Side-chain changes in an antibody Fv against a Paenibacillus carrier domain protein

The target was a carrier domain-containing protein from Paenibacillus, possibly one domain of a longer chain. Its site was a largely helical surface with an adjoining loop, mixing charged, polar and hydrophobic side chains.

Target sequence: MNREEIERKVTAIVAQLLGTPDVERSVRLLGPQGVLDSVTVVRLIVWLEQEFQTTFDEEDLLIESLSSVDHIVRFIEERVSLPHGADSGRNN

Starting Fv: VH: EVKLVESGGGLVKPGGSLKLSCTASGITLSDNEISWVRQIPEKRLEWVASILTADVTYYPDSVKGRFTISRDNVRNILYLQMSSLRSEDTALYYCARLGSEDYWGQGTLVTVSS VL: DIVMTQAAFSNPVTLGTSASISCRSTKSLLVGEGNAALYWYLQKPGQSPQLLIYQFSNRFSGVPDRFSSSGSGTDFTLRISRVEAEDVGVYYCAQDFTPLWTFGGGTKLEIK

This is the structural model for those sequences.
């Protein structure tokens, strides 16, 4: 899954949970000044975990990794696109 | 006033294909999550597809790989392309906006029978 | 997949009394304090489904306050006080805890 596809999916999930079709990539989502309330943050995490088949631990939630669409995309890209057996393990 | 109208249902043989349409007015499909939900008469509702903004799609395992949800944002029409149809796919198919909104069409009947 | 389970029939009720409809999920639907990704729909005879309750306990616009929802993370109850003849139909619970929606099998409300 390339960065463009990750970006499209993350943006769509955030837009759905915010109830708006337009989401600025740099808008702060989490934290005291974030636009998401605590309920929506939990839903965001669950939907991202389902979409990308990954998990977020407590340290991930404390870091800036989920603070905006841009940060989420980078975080997911690092976990999904790392050059290991994920995409080619069966073929080697 | 939001209105969703399904069409394209009919009789089809097992293994066949059918494309359903949902014409929308009063709601912009490109701005909304829209879904297909089916119902076997006197039986439960079953969600079968959703499309979010930017054409991100979801399917249950029961139809994944056989059904494709899509939309034409210019004409404001939602589609469900169904292939490899089975008798179990026989149902009334609704176009719906689920969740915190409440818009449903009247449904279009698909019958898969030899 | 999150499975939603309902009994097919409610206990029959007399008009003007209370009814309760139960729903259980195989996974907690909690999304925060006092909230869950749970929905209630009513399908009246010959009609499309209609939304009653969204996101656990919020009544949808136009839904009378005699409808209420309560529960825990996996056990939910729709309560209908002062049941009226127009409440006849099948009640479905549903969830969007993940983007993969599932519906319960529906509970038919029966009037004595």
């Amino acid at each position: 899954m390339n960065r463009e596809e990750i970006e499209r999916k993350v943006t769509a999930i955030v837009a759905q949970l915010l109830g708006t079709p337009d989401v600025e990539r740099s808008v702060r989502l989490l934290g005291p000044q974030g636009v998401l309330d605590s309920v929506t943050v939990v839903r965001l995490i669950v939907w991202l975990e389902q979409e990308f088949q990954t998990t977020f631990d407590e340290e991930d939630l404390l870091i800036e990794s989920l603070s905006s669409v841009d940060h989420i995309v980078r975080f997911i890209e690092e976990r999904v696109s790392l050059p290991h057996g994920a995409d080619s393990g069966r073929n080697n | 006033e939001v209105k969703l109208v399904e069409s394209g249902g009919g009789l089809v043989k097992p293994g066949g294909s059918l494309k359903l349409s949902c014409t929308a007015s009063g709601i912009t499909l490109s701005d909304n999550e829209i879904s297909w939900v089916r119902q076997i008469p006197e039986k439960r509702l079953e969600w079968v597809a959703s499309i979010l903004t930017a054409d991100v799609t979801y399917y249950p395992d029961s139809v994944k790989g056989r059904f494709t949800i899509s939309r034409d944002n210019v004409r404001n029409i939602l589609y469900l392309q169904m292939s490899s149809l089975r008798s179990e796919d026989t149902a009334l198919y609704y176009c719906a906006r689920l969740g915190s909104e409440d818009y449903w069409g009247q449904g279009t009947l698909v019958t898969v029978s030899s | 997949d999150i499975v939603m389970t309902q009994a097919a029939f409610s206990n029959p009720v007399t008009l003007g009394t209370s009814a309760s409809i139960s729903c259980r999920s195989t996974k907690s639907l909690l999304v925060g304090e006092g909230n869950a990704a749970l929905y209630w729909y009513l399908q009246k005879p010959g009609q499309s489904p209609q939304l009653l309750i969204y996101q656990f306990s919020n009544r949808f616009s136009g839904v009378p306050d005699r409808f209420s929802s309560s529960g825990s993370g996996t056990d939910f109850t729709l309560r209908i006080s002062r049941v009226e003849a127009e409440d006849v139909g099948v009640y479905y619970c549903a969830q969007d805890f993940t983007p993969l929606w599932t519906f319960g099998g529906g509970t038919k409300l029966e009037i004595k």

All structures and effects on binding were computed by a prediction model rather than measured. Binder residues carry the prefix H: (heavy chain) or L: (light chain), target residues carry none, and numbering is sequential along each chain. Each step was made on the baseline, the best design up to that point.

In the starting model, CDR-H2 lay against the target helix bearing Arg8, Ala12 and Gln16. CDR-L1 and CDR-L3 covered the helical stretch from Val39 to Gln50.

Step 1. L:Phe97Leu changed a CDR-L3 residue that rested against Val46 and made a backbone hydrogen bond with Trp47. The predicted outcome was a loss of binding, and phenylalanine stayed. The variant could not be placed reliably on the target, so it remained a conjecture that leucine covered Val46 less well than the broad ring.

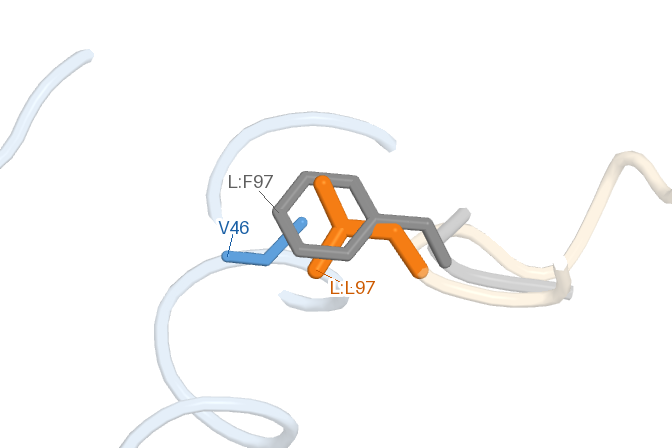
L:Phe97Leu beside Val46, with the old side chain in gray, the new one in orange and the target residue in blue. Only one of the repeated predictions is pictured each time, with dashes for its possible hydrogen bonds; the description keeps to bonds found in a majority of the models.

Step 2. L:Asp96Met replaced a CDR-L3 aspartate that formed a salt bridge with Arg43 and backbone hydrogen bonds with Arg43 and Trp47. Modelled with the target, the variant seemed a far weaker binder and was dropped. No dependable arrangement emerged. Methionine probably left Arg43 without a polar partner at this position.

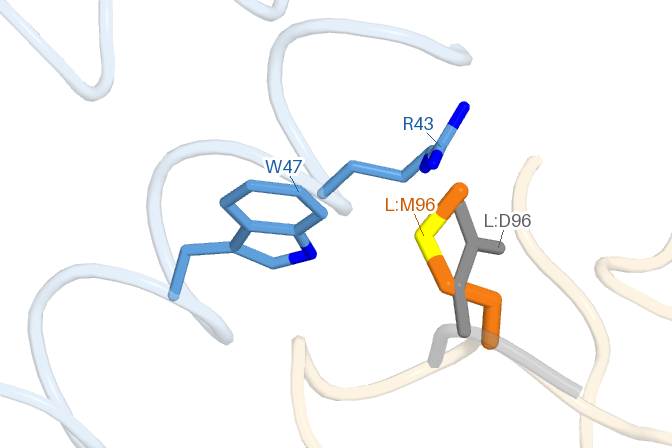
L:Asp96Met with target Arg43 and Trp47.

Step 3. H:Arg97Leu altered a CDR-H3 arginine that only grazed Gln16. Predicted binding was worse than that of the baseline, so arginine was retained. The placement of the variant was uncertain, and so faint an original contact did not explain the loss.

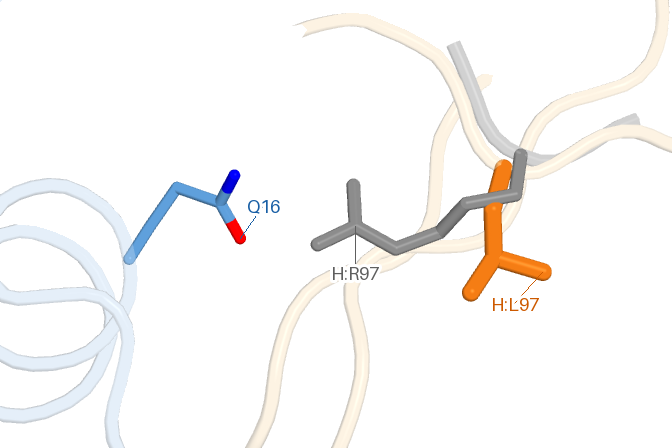
H:Arg97Leu near target Gln16.

Step 4. H:Ala54Tyr enlarged a CDR-H2 residue that touched only Arg8. Against the target, this form was predicted to perform far better than the baseline, and it became the new one. Tyrosine lay across Arg8, Thr11, Ala12 and Asp22, with a backbone hydrogen bond to Arg8 and a hydrogen bond to Asp22. Its ring probably filled space between helix and loop that alanine could not reach, while its hydroxyl suited the polar rim.

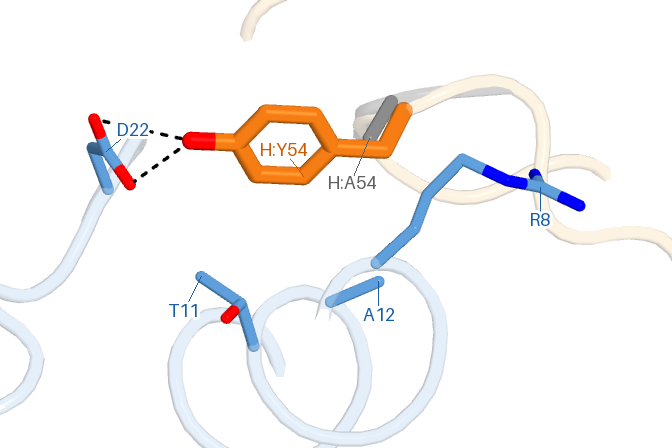
H:Ala54Tyr among target Arg8, Thr11, Ala12 and Asp22.

Step 5. H:Asp55Tyr changed the next CDR-H2 residue, which made a backbone hydrogen bond with Arg8. The complex was predicted to hold far less tightly than the baseline, and the change was discarded. The new tyrosine scarcely reached Arg8. A small acidic residue may have suited the loop's shape and the nearby positive charge better than a bulky ring.

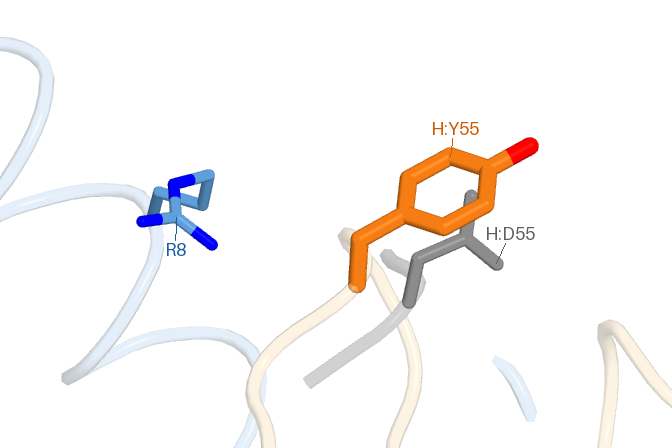
H:Asp55Tyr beside target Arg8.

Step 6. H:Tyr54Ala removed the ring spanning Arg8, Thr11, Ala12 and Asp22, while L:Glu33Asp shortened a CDR-L1 residue with no consistent target contact. The computed outcome was a large loss of binding, and neither change was kept. H:Ala54 held only Arg8, and L:Asp33 gained a hydrogen bond to Ser38. Given step 4, the missing ring was the likely cause, although the light-chain change was not tested alone.

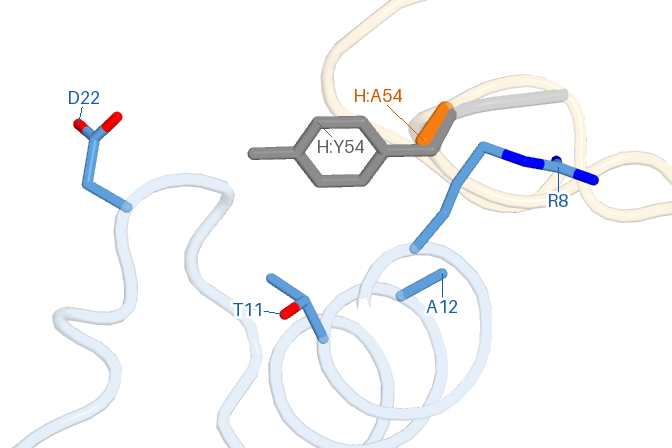
H:Tyr54Ala with target Arg8, Thr11, Ala12 and Asp22.

Step 7. H:Tyr54Gly removed the same ring, this time alongside L:Leu30Gln at a CDR-L1 position that made no lasting contact. The modelled variant appeared a far weaker binder, and the baseline stood. Glycine retained only the backbone hydrogen bond with Arg8, and L:Gln30 found no regular partner. This again suggested that the tyrosine side chain mattered, though the glutamine may have contributed to the loss.

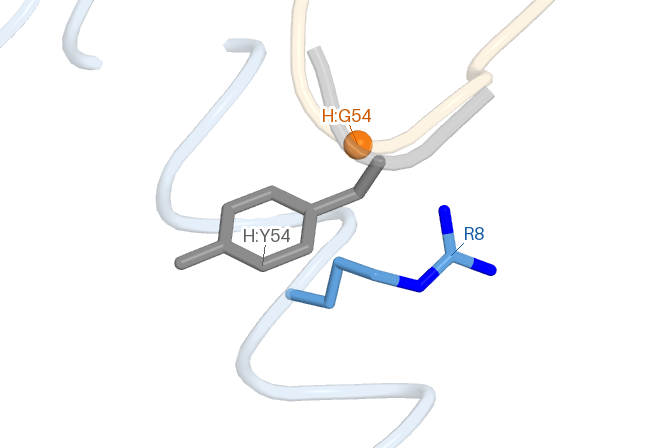
H:Tyr54Gly near target Arg8, with the old binder laid onto the new pose.

Step 8. H:Tyr58Gly stripped the side chain from a CDR-H2 residue hydrogen-bonded to Glu51. Binding was computed to be far worse than that of the baseline, and tyrosine stayed. The model gave no trustworthy placement. Loss of the hydroxyl and added backbone flexibility were both plausible causes.

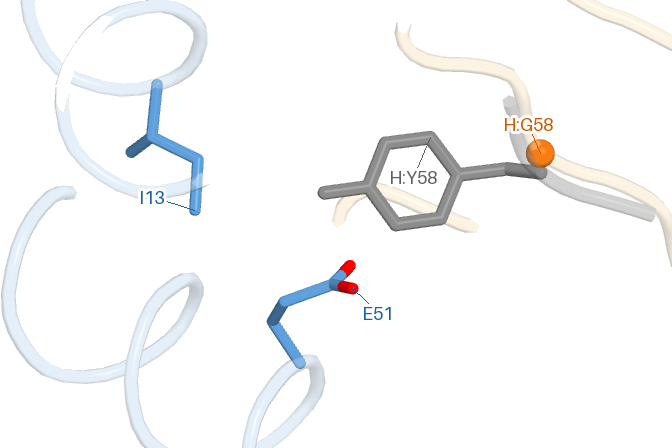
H:Tyr58Gly with target Ile13 and Glu51.

Step 9. L:Leu100His changed a CDR-L3 residue that brushed Gln50. This form was predicted to perform worse than the baseline and was set aside. Histidine made no persistent contact, and neighbouring L:Pro99 lost its packing against Gln50. Leucine may therefore have served mainly to position the loop.

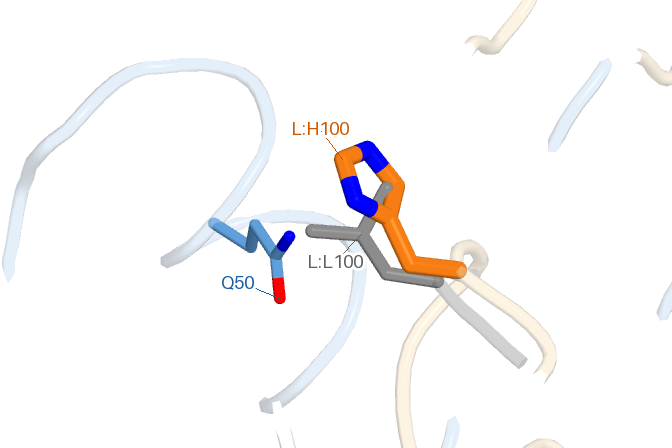
L:Leu100His near target Gln50.

Step 10. H:Tyr58Ile put a branched hydrophobic residue in place of the tyrosine bonded to Glu51. The modelled complex bound far less tightly than the baseline, which was retained. Isoleucine did not engage the target steadily. Elsewhere, H:Thr53 gained contact with Ala12 and a hydrogen bond to the Pro21 backbone, and L:Glu33 met Val39, but these did not compensate. Together with step 8, this suggested that the position needed tyrosine's reach and hydroxyl.

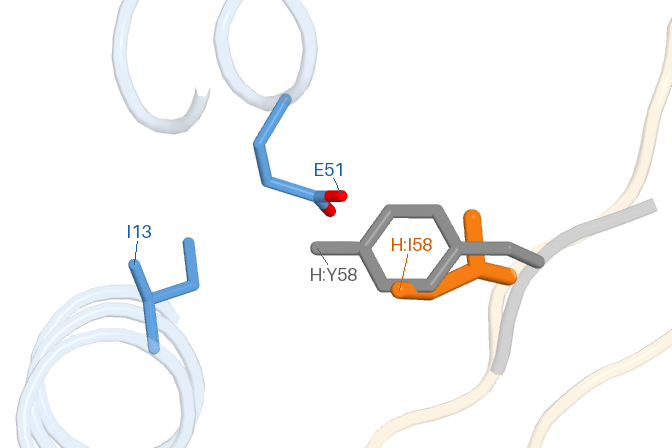
H:Tyr58Ile with target Ile13 and Glu51.

Step 11. H:Val56Tyr enlarged a CDR-H2 valine nestled against Arg8, Lys9 and Ala12. The predicted outcome was a large loss of binding, and valine was kept. No reliable structure of the complex resulted. Valine already sat close to the helix, so there was probably little room for a ring.

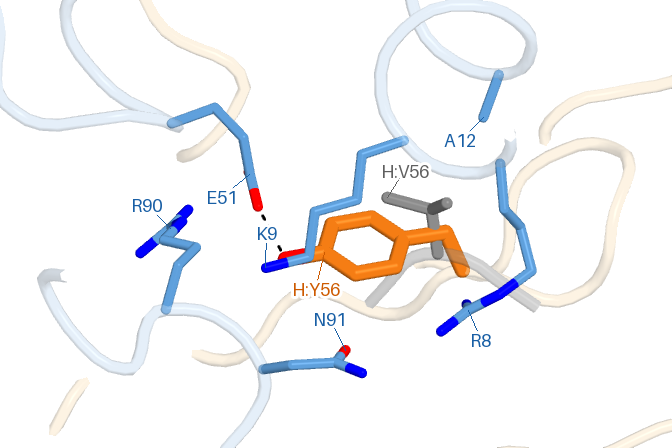
H:Val56Tyr with target residues including Arg8, Lys9, Ala12 and Glu51.

Step 12. L:Val31Leu lengthened a CDR-L1 residue touching Val39 and Arg43, and L:Asp96Gln replaced the aspartate salt-bridged to Arg43. Modelled with the target, the variant seemed a stronger binder, and both changes entered the baseline. Leucine kept valine's partners. Glutamine made backbone and side-chain hydrogen bonds with Arg43 and leaned on Trp47, while H:Tyr54 traded its Asp22 contacts for a hydrogen bond to the Pro21 backbone. A neutral amide could apparently satisfy Arg43, but neither change could be credited alone.

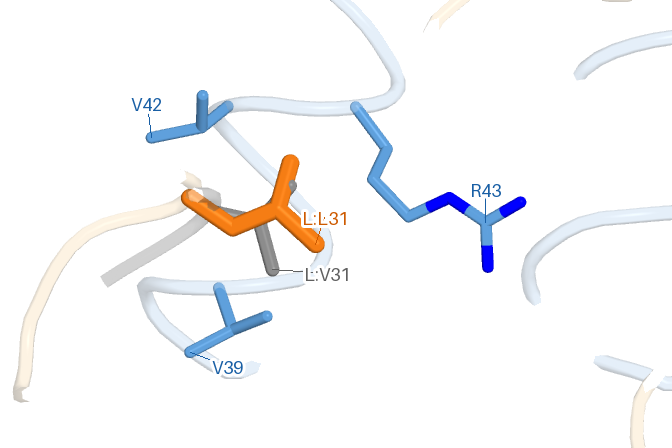
L:Val31Leu with target Val39, Val42 and Arg43.

Step 13. H:Asp31Gly removed a CDR-H1 side chain that lay against Pro21. Predicted binding was better than that of the baseline, and glycine was carried forward. It hardly touched Pro21, but H:Thr53 shifted from packing against that proline to hydrogen-bonding with its backbone and contacting Ala12. H:Glu33 exchanged its side-chain contacts with Gln16 for a backbone hydrogen bond. Removing the aspartate may have let the heavy-chain loops settle more comfortably.

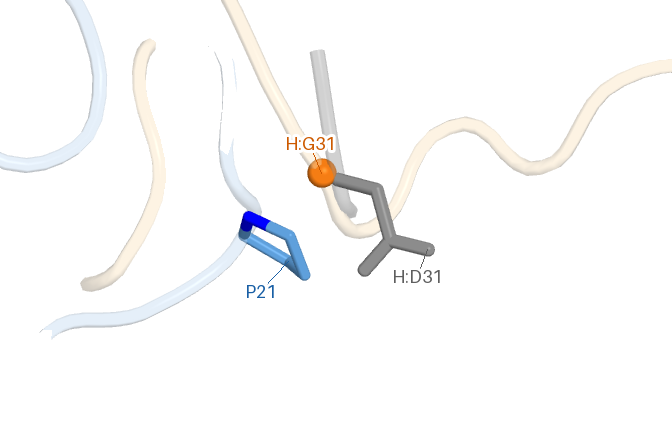
H:Asp31Gly beside target Pro21.

Step 14. H:Leu52Thr shortened a CDR-H2 residue packed against Ala12 and Gln16, and L:Gln96Asp reverted the glutamine that engaged Arg43 and Trp47. This form was predicted to perform far worse than the baseline and was dropped. Aspartate recovered the salt bridge but lost the Trp47 packing. Threonine only skimmed Ala12, and the contacts gained in step 13 vanished, although H:Tyr54 picked up Ala15 and Pro21. Reduced hydrophobic cover of the helix was a plausible cause, but the two changes were not separated.

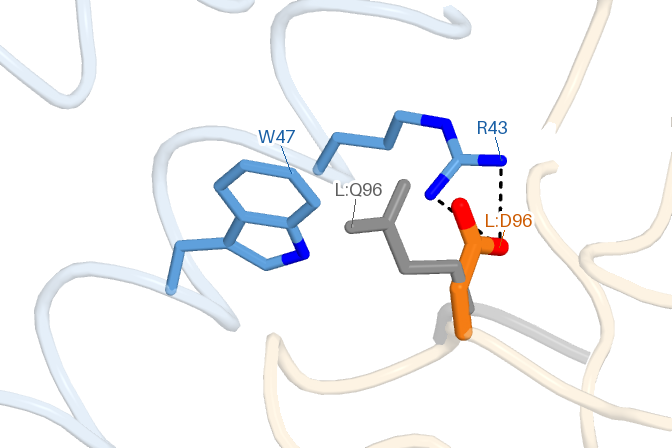
L:Gln96Asp with target Arg43 and Trp47.

Step 15. L:Asn35Asp added charge to a CDR-L1 residue touching Val39, and L:Pro99Val replaced a CDR-L3 proline lying against Trp47 and Gln50. The complex was predicted to bind about as tightly as the baseline, which stayed in place. Aspartate still met Val39, and valine kept only Trp47. Arg43 gained a hydrogen bond with L:Tyr39 while losing those with L:Gln55 and the L:Gln96 side chain, and H:Asp55 lost its backbone bond to Arg8. Either both changes were tolerated or their effects offset each other.

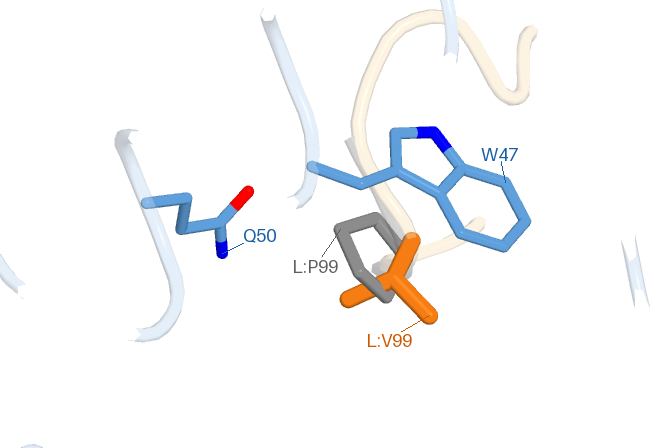
L:Pro99Val with target Trp47 and Gln50.

Step 16. L:Leu31Lys put a positive charge where leucine contacted Val39 and Arg43. The computed outcome was a loss of binding, so leucine remained. Lysine touched Val42 instead. L:Ala37 and L:Phe97 gained packing around Arg43, but L:Asn35 left Val39, H:Tyr58 lost its packing against Glu51, and H:Asp55 lost its bond to Arg8. Lysine was probably a poor match for a hydrophobic patch bordered by arginine.

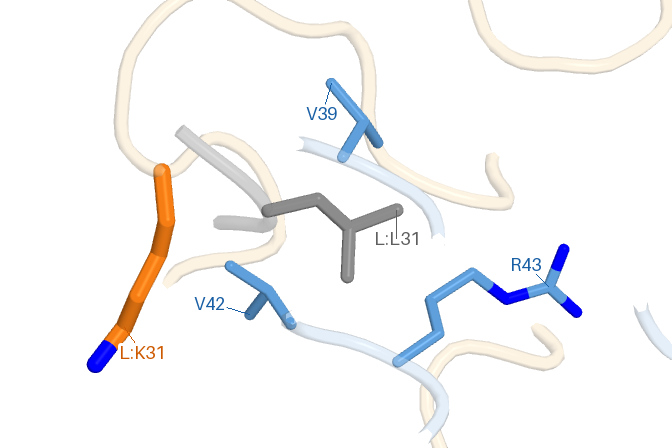
L:Leu31Lys with target Val39, Val42 and Arg43.

The best design was the baseline reached in step 13, carrying H:Asp31Gly, H:Ala54Tyr, L:Val31Leu and L:Asp96Gln. It was predicted to bind far better than the start, and its interface was modelled with confidence. In the final model, H:Tyr54 again contacted Asp22.

Final Fv: VH: EVKLVESGGGLVKPGGSLKLSCTASGITLSGNEISWVRQIPEKRLEWVASILTYDVTYYPDSVKGRFTISRDNVRNILYLQMSSLRSEDTALYYCARLGSEDYWGQGTLVTVSS VL: DIVMTQAAFSNPVTLGTSASISCRSTKSLLLGEGNAALYWYLQKPGQSPQLLIYQFSNRFSGVPDRFSSSGSGTDFTLRISRVEAEDVGVYYCAQQFTPLWTFGGGTKLEIK

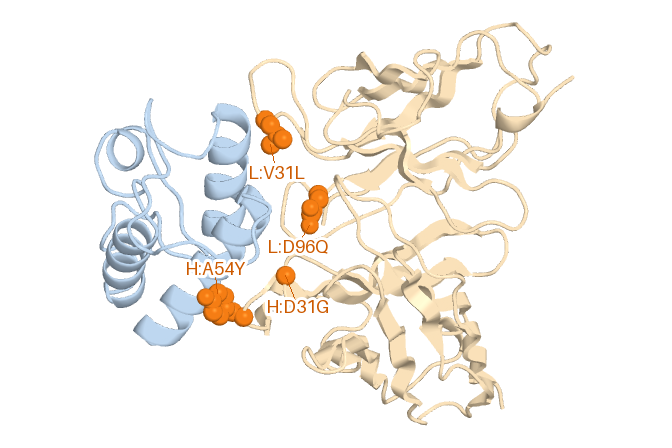
The whole final complex, with the target in pale blue, the binder in pale orange and the side chains that differ from the start as orange spheres.

On the heavy chain, the predictions favored a closely fitted CDR-H2. The clearest gain came from tyrosine at H:54, spanning the target's Arg8 helix and adjoining loop. Around it, the favored design had leucine at H:52 over Ala12 and Gln16, aspartate at H:55 near Arg8, compact valine at H:56, and tyrosine at H:58 reaching Glu51. In CDR-H1, glycine was preferred to aspartate at H:31.

On the light chain, the predictions favored an aliphatic residue at L:31 against Val39 and a hydrogen-bonding partner for Arg43 at L:96, with leucine and glutamine the best pair tried. They also favored phenylalanine at L:97 over Val46, and keeping H:Arg97 and L:Leu100 despite their marginal contacts. They argued against tyrosine at H:55 or H:56, removal of the ring at H:54 or H:58, methionine at L:96, and lysine at L:31 beside the target's Arg43.